The target was a MmcQ/YjbR family DNA-binding protein from Bacteroidales.

Target sequence: MNIQEIQNYCQSLPNTEKAMPCGENLLVFHMEGNIYLYVWLKAPIPSISVKLLPERGKELRERYNAISPAYHICEKHWNDIFIEETFPNDMIEEWIKESYDLVKTELPDLAYSRI

Starting nanobody, numbered sequentially along the chain: EVQLVESGGGVVQPGGSLRLSCAASGFTFDRGTLYWYRQAAGIERELIASITPKGLTWYVDSVKGRFTISRDNSENTMYLQMNSLRAEDTGLYYCAKERPFDILKGDFNEEDLDVWGQGTLVTVSS

Folding the sequences together gives this model.
């Protein structure tokens, strides 16, 4: 899966915006400033970071050697996925969607609405 | 201080083999992807191999099937086994690691993204 395919998929998700907070090094996708996907543009091997529930992240890391705890994001629930010739697009899209859905539930308006 | 030191370079005939080593001090390899680069005279530095913390490997096409990257996290050491060496493999070989930073704390520095060794010279003489 390449950068253009990632951008096309993320743009299909409601309330998605993109930004490049570190110049040409990092592309992010967010909802109202809440990032759900990091795309590491200058990584020697193409990679992304997604947020997953702790048990889901643990399951994927145990199953796939291309999935590791995030290296540059010092929060528990972030996972790095190496995407160069590793997974079908549908699997990467599913994990992006899981991250999107998780972050969506963490937005202040959604958290307030649940009470 | 974080340091990387390469060793194992030398002069070898075409078809020969060398094993390069990269030793780390001041940090551990267990959390990061490690890289081998090479640089021939007059050419930009080229990524040739990488290995993730969990052992997923990547190779540039020109070395696939001839070079094998490995890591020993308990020894803080990475290796590059180079077989079937060719004249075009001549160059200065560097190990590298992305410098750790936390994007959430804003300690990103675009000009200081990597930790590099000084390099070890490989000469494939005909």
């Amino acid at each position: 899966m390449n950068i253009q395919e990632i951008q096309n998929y993320c743009q299909s998700l409601p309330n998605t915006e993109k930004a490049m907070p570190c110049g040409e090094n990092l592309l992010v996708f967010h909802m109202e400033g809440n990032i759900y996907l990091y795309v590491w543009l200058k990584a020697p091997i193409p990679s992304i970071s997604v947020k997953l529930l702790p048990e889901r992240g643990k399951e994927l890391r145990e199953r796939y050697n291309a999935i590791s705890p995030a290296y540059h994001i010092c929060e528990k629930h972030w996972n790095d996925i190496f995407i160069e010739e590793t997974f079908p697009n549908d699997m990467i899209e599913e994990w992006i969607k899981e991250s999107y859905d998780l972050v969506k539930t963490e937005l202040p308006d959604l958290a307030y609405s649940r009470i | 201080e974080v340091q990387l030191v390469e060793s194992g370079g030398g002069v070898v005939q075409p078809g020969g083999s060398l094993r390069l080593s990269c030793a780390a001090s001041g940090f551990t390899f267990d959390r990061g992807t490690l890289y081998w680069y090479r640089q021939a005279a007059g050419i930009e530095r080229e990524l040739i191999a990488s290995i993730t913390p969990k052992g997923l490997t990547w190779y540039v096409d020109s070395v696939k099937g001839r070079f094998t990257i490995s890591r020993d996290n308990s020894e803080n050491t990475m290796y590059l086994q180079m077989n079937s060496l060719r004249a075009e493999d001549t160059g200065l070989y560097y190990c590298a690691k992305e410098r750790p930073f936390d994007i959430l704390k804003g300690d990103f520095n675009e000009e200081d993204l990597d930790v590099w060794g000084q390099g070890t010279l490989v000469t494939v003489s005909s």

All structures described here, and all gains, losses and ties in binding, were computed rather than measured.

For the mutant carrying E110A in CDR3, the predicted association with the target was strongly disfavored relative to the starting nanobody, which served as the template until a mutant improved on it. The glutamate had only grazed target N25 and K42, yet with alanine in its place the binder could not be positioned reliably. Such marginal contacts did not explain so large a loss.

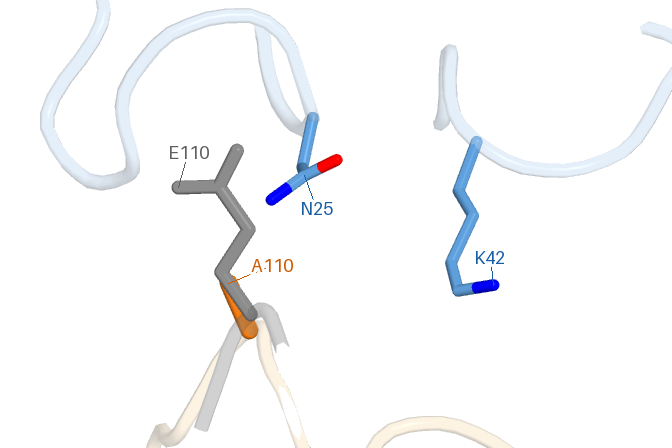
The E110A swap, with the old side chain in gray, the new one in orange, and target N25 and K42 in blue. The close-ups each come from a single predicted structure, whose polar contacts are dashed; the text follows the consensus of the predictions, so the two can differ.

All told, the L56F mutant was predicted to bind much more weakly than the template. L56, in CDR2, had rested against the target loop residues N65 and A66, and no dependable complex emerged for the phenylalanine. The larger, more rigid ring may have been hard to accommodate in this particular binder, and the swap was not kept.

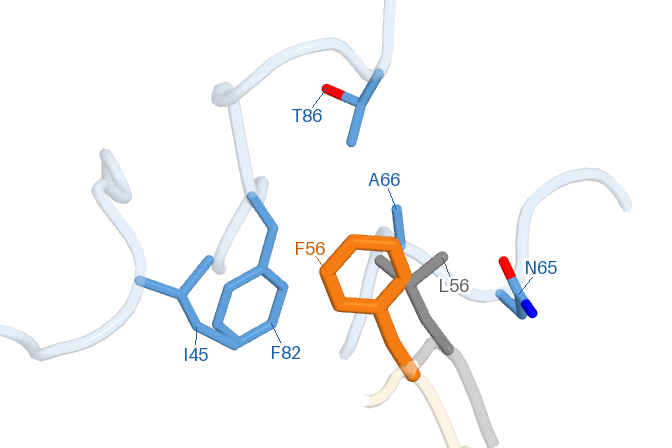
The L56F swap among target I45, N65, A66, F82 and T86.

In essence, F108S pushed computed binding sharply downward. The CDR3 phenylalanine had lain against target C22 and N25, whereas the serine mutant had no well-defined binding mode. A small hydroxyl side chain cannot cover the surface that an aromatic ring does, so lost packing was the likely cause. The template retained F108.

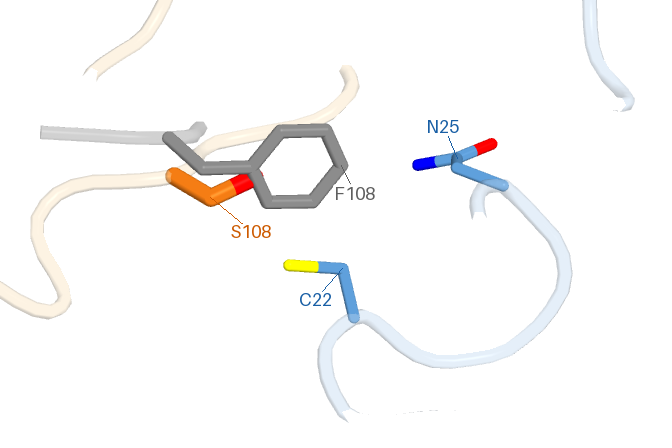
The F108S swap beside target C22 and N25.

With P53M in CDR2, the modelled association was disfavored relative to the template. The proline had made only light contact with target S68, and the placement of the mutant was too uncertain to assign contacts to methionine. Because proline restricts the backbone, it may have mattered mainly by shaping the loop that presented binder T52 and K54 to the target.

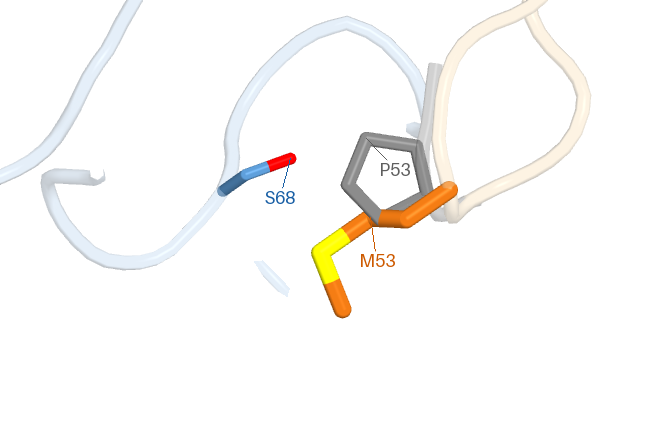
The P53M swap next to target S68.

Taken as a whole, the G32T+T33V+L104K mutant was expected to bind more weakly, and its position on the target was unresolved. In the template, G32 and T33 of CDR1 had brushed target Y71 and F82, respectively, while L104 of CDR3 had packed against target I73 and E75. Lysine might in principle have paired with that glutamate, but it also placed a charge where leucine had met an isoleucine. This possible cost could not be separated from the effects of the CDR1 swaps.

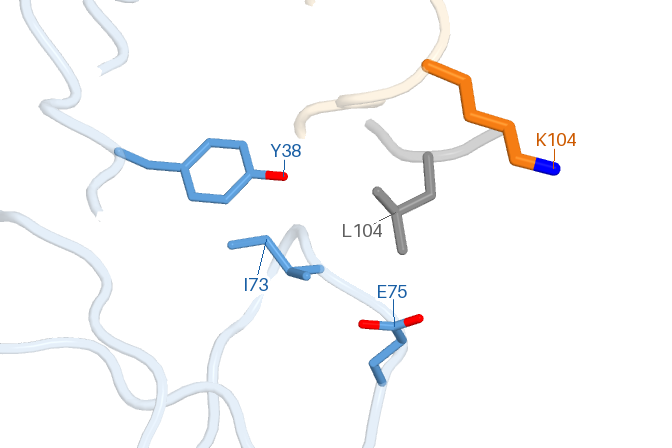
The L104K swap near target Y38, I73 and E75, with the mutant laid onto the template's pose.

The combination T33F+E98G+I103P drove predicted binding far downward and left no credible bound arrangement. Binder T33 had only skimmed target F82, but E98 had packed against target Y71 and hydrogen-bonded to it through the binder's backbone. Binder I103 had sat among target L26, Y38, W40 and I73, forming a main-chain hydrogen bond with target H72. Proline lacks an amide hydrogen, glycine loosens a loop, and phenylalanine needs more room than threonine, so any of the swaps could have contributed.

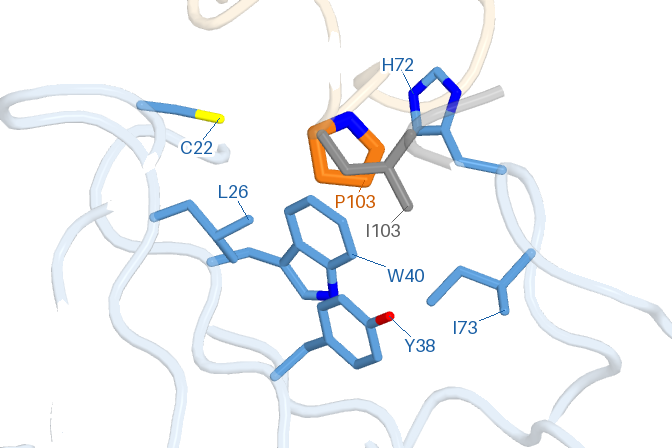
The I103P swap among target C22, L26, Y38, W40, H72 and I73.

For the binder carrying D114L, the computed association was favored over the template. The CDR3 aspartate had made no persistent contact with the target, whereas leucine just reached target P44, which binder Y35 and L47 had already contacted in the starting complex. A nonpolar side chain probably suited the surroundings of this proline better than a carboxylate, although so light a contact may not have been the whole explanation. This mutant became the template.

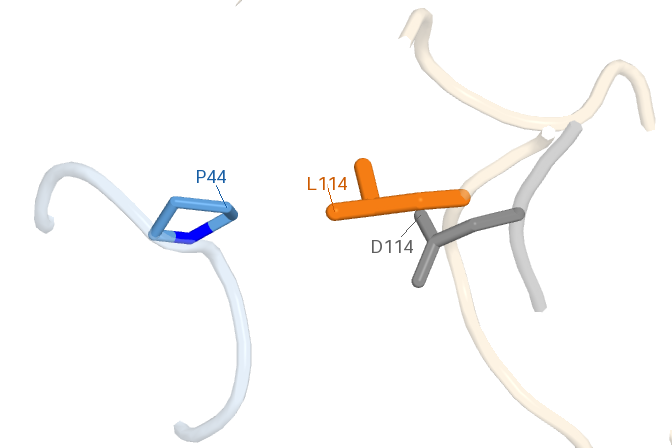
The D114L swap beside target P44.

Overall, the L56F+L113F mutant was predicted to bind more strongly than the new template. F56 kept the leucine's contacts with target N65, A66 and F82 and extended to T86. In CDR3, L113 had merely grazed target K42, but F113 settled against target A43, P44 and H72. Elsewhere, binder T52 gained a hydrogen bond to the backbone of target N65, and binder K64 formed a salt bridge with target E85. Since L56F alone had fared badly in the starting nanobody, its effect apparently depended on, or was offset by, F113, L114 or both. The two phenylalanines were carried forward.

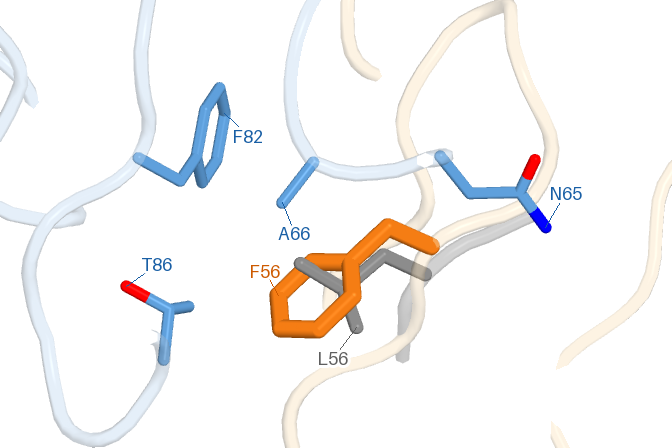
The L56F swap against target N65, A66, F82 and T86.

Basically, K54N+I103V moved modelled binding in neither direction, and the template stood. In CDR2, N54 retained the lysine's packing against target N65 and S68, lost contact with target R61, and hydrogen-bonded to the backbone of target I67 in place of that of R61. In CDR3, V103 preserved the main-chain bond to target H72 and the packing against Y38 and I73, while trading target L26 for W40. Both swaps seemed to substitute comparable interactions, though opposing effects could also have cancelled.

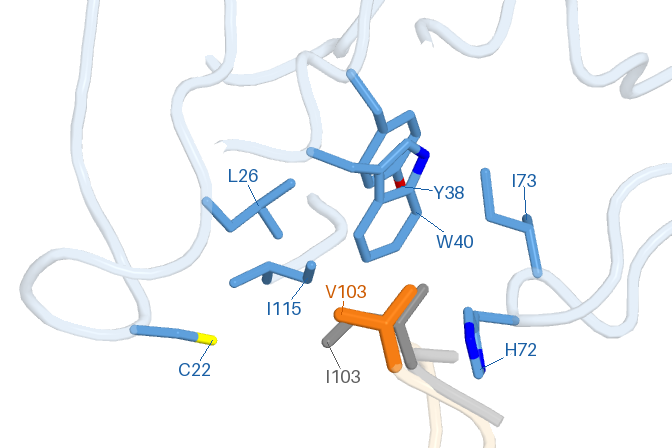
The I103V swap with target L26, Y38, W40, H72 and I73 among the residues drawn.

For the T33W+F101Y+I103Y mutant, the predicted association was heavily disfavored, and no trustworthy complex was obtained. Binder F101 had packed against target W40 and H72, with a hydrogen bond from its backbone to the latter. Binder I103 had occupied the neighboring patch of target L26, Y38 and I73, and T33 had lightly touched target F82. Every swap enlarged a side chain and two introduced hydroxyl groups, suggesting crowding or the burial of unpaired polar atoms.

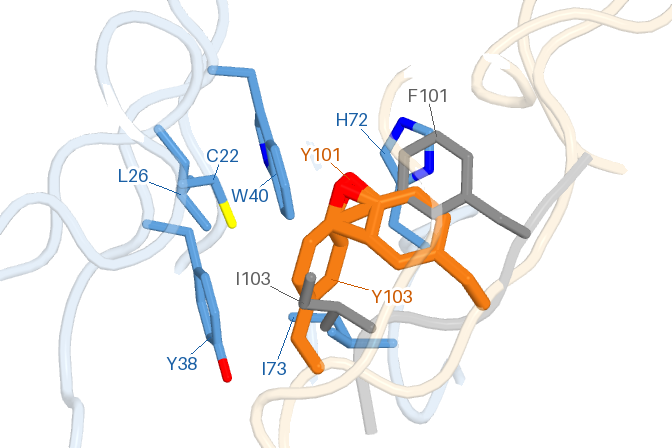
The I103Y and F101Y swaps among target C22, L26, Y38, W40, H72 and I73.

All told, the mutant with I103P alone was computed to bind more weakly than the template. Proline packed against target W40 and I73 but lacked the isoleucine's contacts with target L26 and Y38 and its main-chain bond to H72. Although binder P100 gained packing against target Y71, D102 lost its hydrogen bond and packing with target C74, and L104 lost its packing against target I73. Removing the backbone amide hydrogen thus appeared to unsettle the adjoining stretch of CDR3, consistent with the earlier tolerance of valine, which retains it.

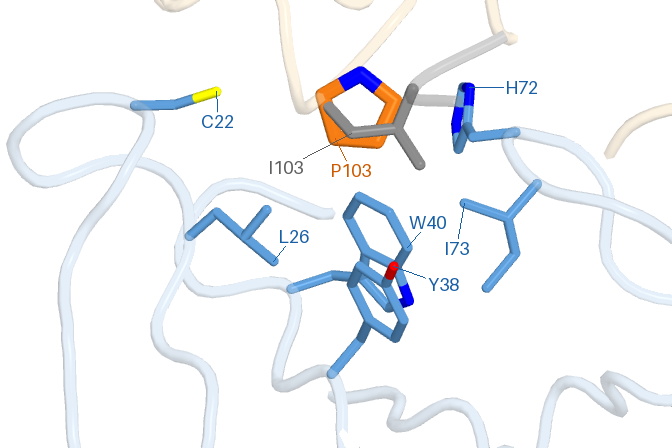
The I103P swap shown with target C22, L26, Y38, W40, H72 and I73.

Together, W58V+K97L+R99D pushed predicted binding upward. In CDR2, valine maintained the tryptophan's contact with target I45. In CDR3, L97 gave up the lysine's hydrogen bond to target Y71 for a glancing contact, and D99, like the arginine, only skirted target Y71 and H72. Binder S50 now packed against target I45, and E98 gained a hydrogen bond to target H72, while K54 lost packing against target R61 and S68, as did F56 against target F82. The smaller side chains or the reduced positive charge may have let the binder seat differently, but no single swap could be credited. All three entered the template.

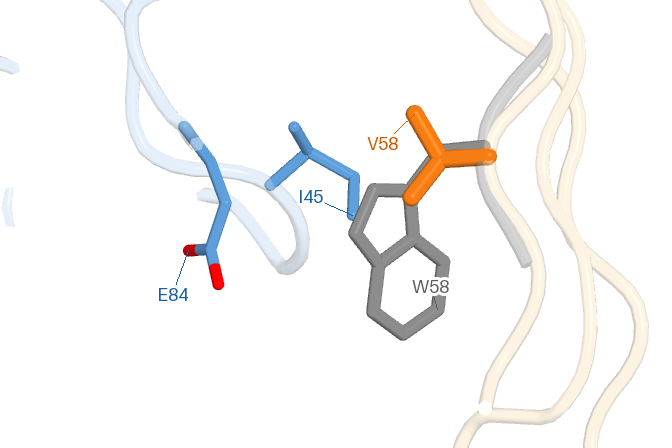
The W58V swap near target I45 and E84.

With G32F+E110T, the modelled association was strongly disfavored relative to this template, and the binder found no reliable placement. G32 had been in faint contact with target Y71, and E110 with target C22, G23 and N25. These contacts explained little, although a bulky ring might not have fitted where CDR1 had a glycine.

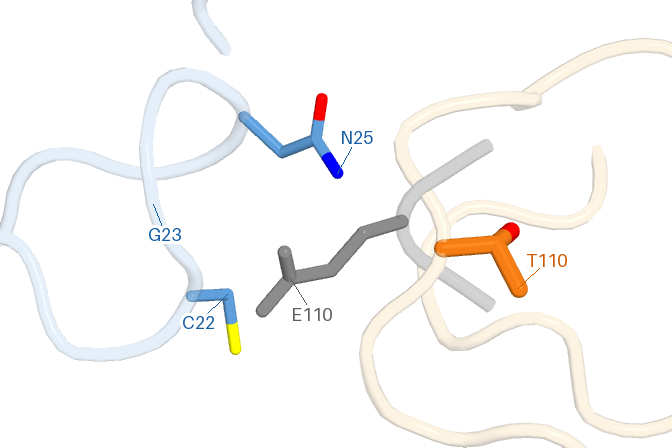
The E110T swap beside target C22, G23 and N25.

On the whole, the F56S+V58K+P100V mutant was expected to bind far more weakly, and its bound geometry remained uncertain. Binder F56 had covered target N65, A66 and T86, V58 had met target I45, and P100 had brushed target Y71. Serine removed a broad packing surface, and lysine brought a charge to a nonpolar site that had accepted both tryptophan and valine. Either was a plausible cause, as was the loss of the proline's constraint on CDR3.

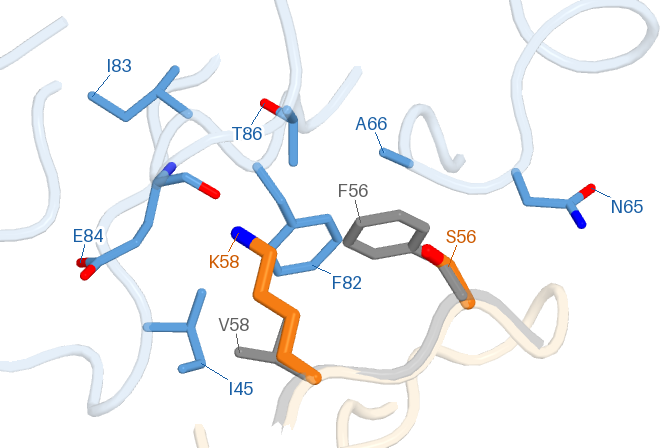
The F56S and V58K swaps near target I45, N65, A66, F82 and T86, with the mutant laid onto the template's pose.

In short, K54Y+E98H+D102W sent computed binding steeply downward, with no convincing complex to inspect. Each original residue had supplied hydrogen bonding: K54 to the backbone of target R61, E98 to target H72 and, through its own backbone, Y71, and D102 to the backbone of target C74. Aromatic replacements probably could not reproduce the reach and geometry of these polar side chains, although their separate effects were unknown.

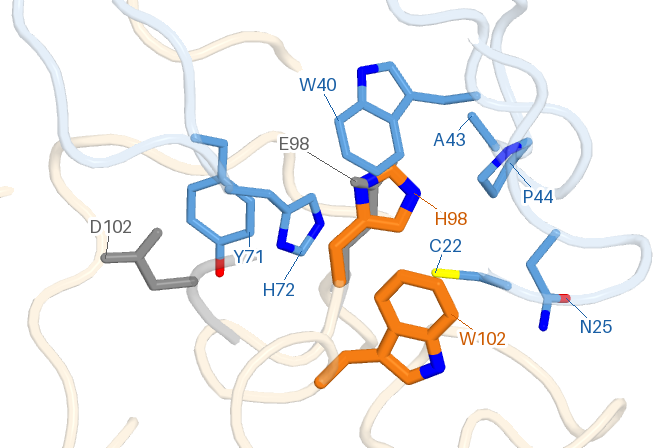
The E98H and D102W swaps among target C22, N25, W40, A43, P44, Y71 and H72.

For the binder carrying D102N+F108H+F113K, the predicted association was greatly disfavored, and the new contacts could not be determined. In the template, D102 had engaged target C74, F108 had lain against target C22 and N25, and F113 against target K42 and A43. A more polar residue at position 108 echoed the loss seen with F108S, and K113 might have been repelled by target K42. The asparagine was a conservative replacement but could not be assumed harmless.

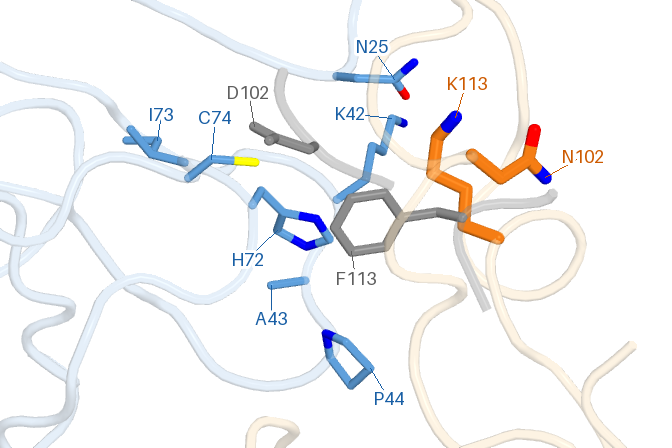
The F113K and D102N swaps with target N25, K42, A43, P44, H72, I73 and C74.

All told, the E110I mutant was predicted to bind about as well as the template, which was retained. The glutamate had grazed target C22, G23 and N25, whereas isoleucine made no lasting contact, and binder F108 lost its packing against target N25. The carboxylate therefore seemed dispensable in this background, and the contacts left open why alanine had been so costly in the starting nanobody.

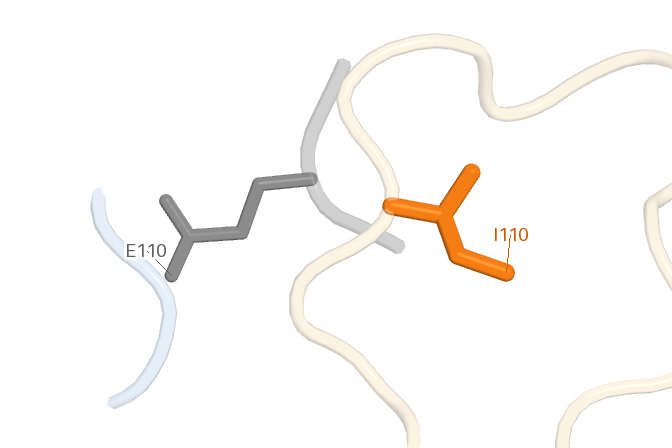
The E110I swap, with the template laid onto the mutant's pose and no target residue close enough to be drawn.

The best design overall carried L56F+W58V+K97L+R99D+L113F+D114L. It was predicted to bind far better than the starting nanobody, and its interface was modelled with confidence.

Final sequence: EVQLVESGGGVVQPGGSLRLSCAASGFTFDRGTLYWYRQAAGIERELIASITPKGFTVYVDSVKGRFTISRDNSENTMYLQMNSLRAEDTGLYYCALEDPFDILKGDFNEEDFLVWGQGTLVTVSS

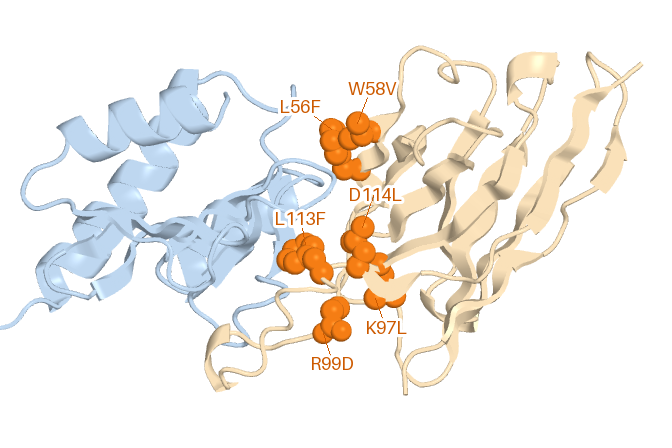
The whole final complex, with the target in pale blue, the binder in pale orange, and the side chains that differ from the start as orange spheres.

The predictions favored a binder whose CDR3 followed the target loop from Y71 to E75. On the binder, this meant E98 hydrogen-bonding to target Y71 and H72, F101 against target W40 and H72, D102 at the backbone of target C74, and L104 against target I73 and E75. Position 103 called for a branched aliphatic residue, isoleucine or possibly valine, with its backbone free to pair with target H72. In CDR1, F27 and R31 added packing around target Y71. Many of these residues were changed only in combination or not at all, so their roles were inferred largely from contacts.

Around this core, the predictions favored nonpolar coverage: phenylalanine at binder position 108 against target C22 and N25, phenylalanine at 113 and leucine at 114 along target K42 to P44, and a hydrophobic residue at 58, for which valine sufficed, against target I45. In CDR2 they also favored P53 flanked by side chains able to hydrogen-bond to the target backbone, with phenylalanine at 56 succeeding only alongside F113 and L114. They disfavored proline at 103, serine at 108, methionine at 53 and, in the starting background, alanine at 110, as well as combinations that put bulky rings at 32 or 33, replaced hydrogen-bonding residues with aromatics, or introduced charge at the nonpolar contacts.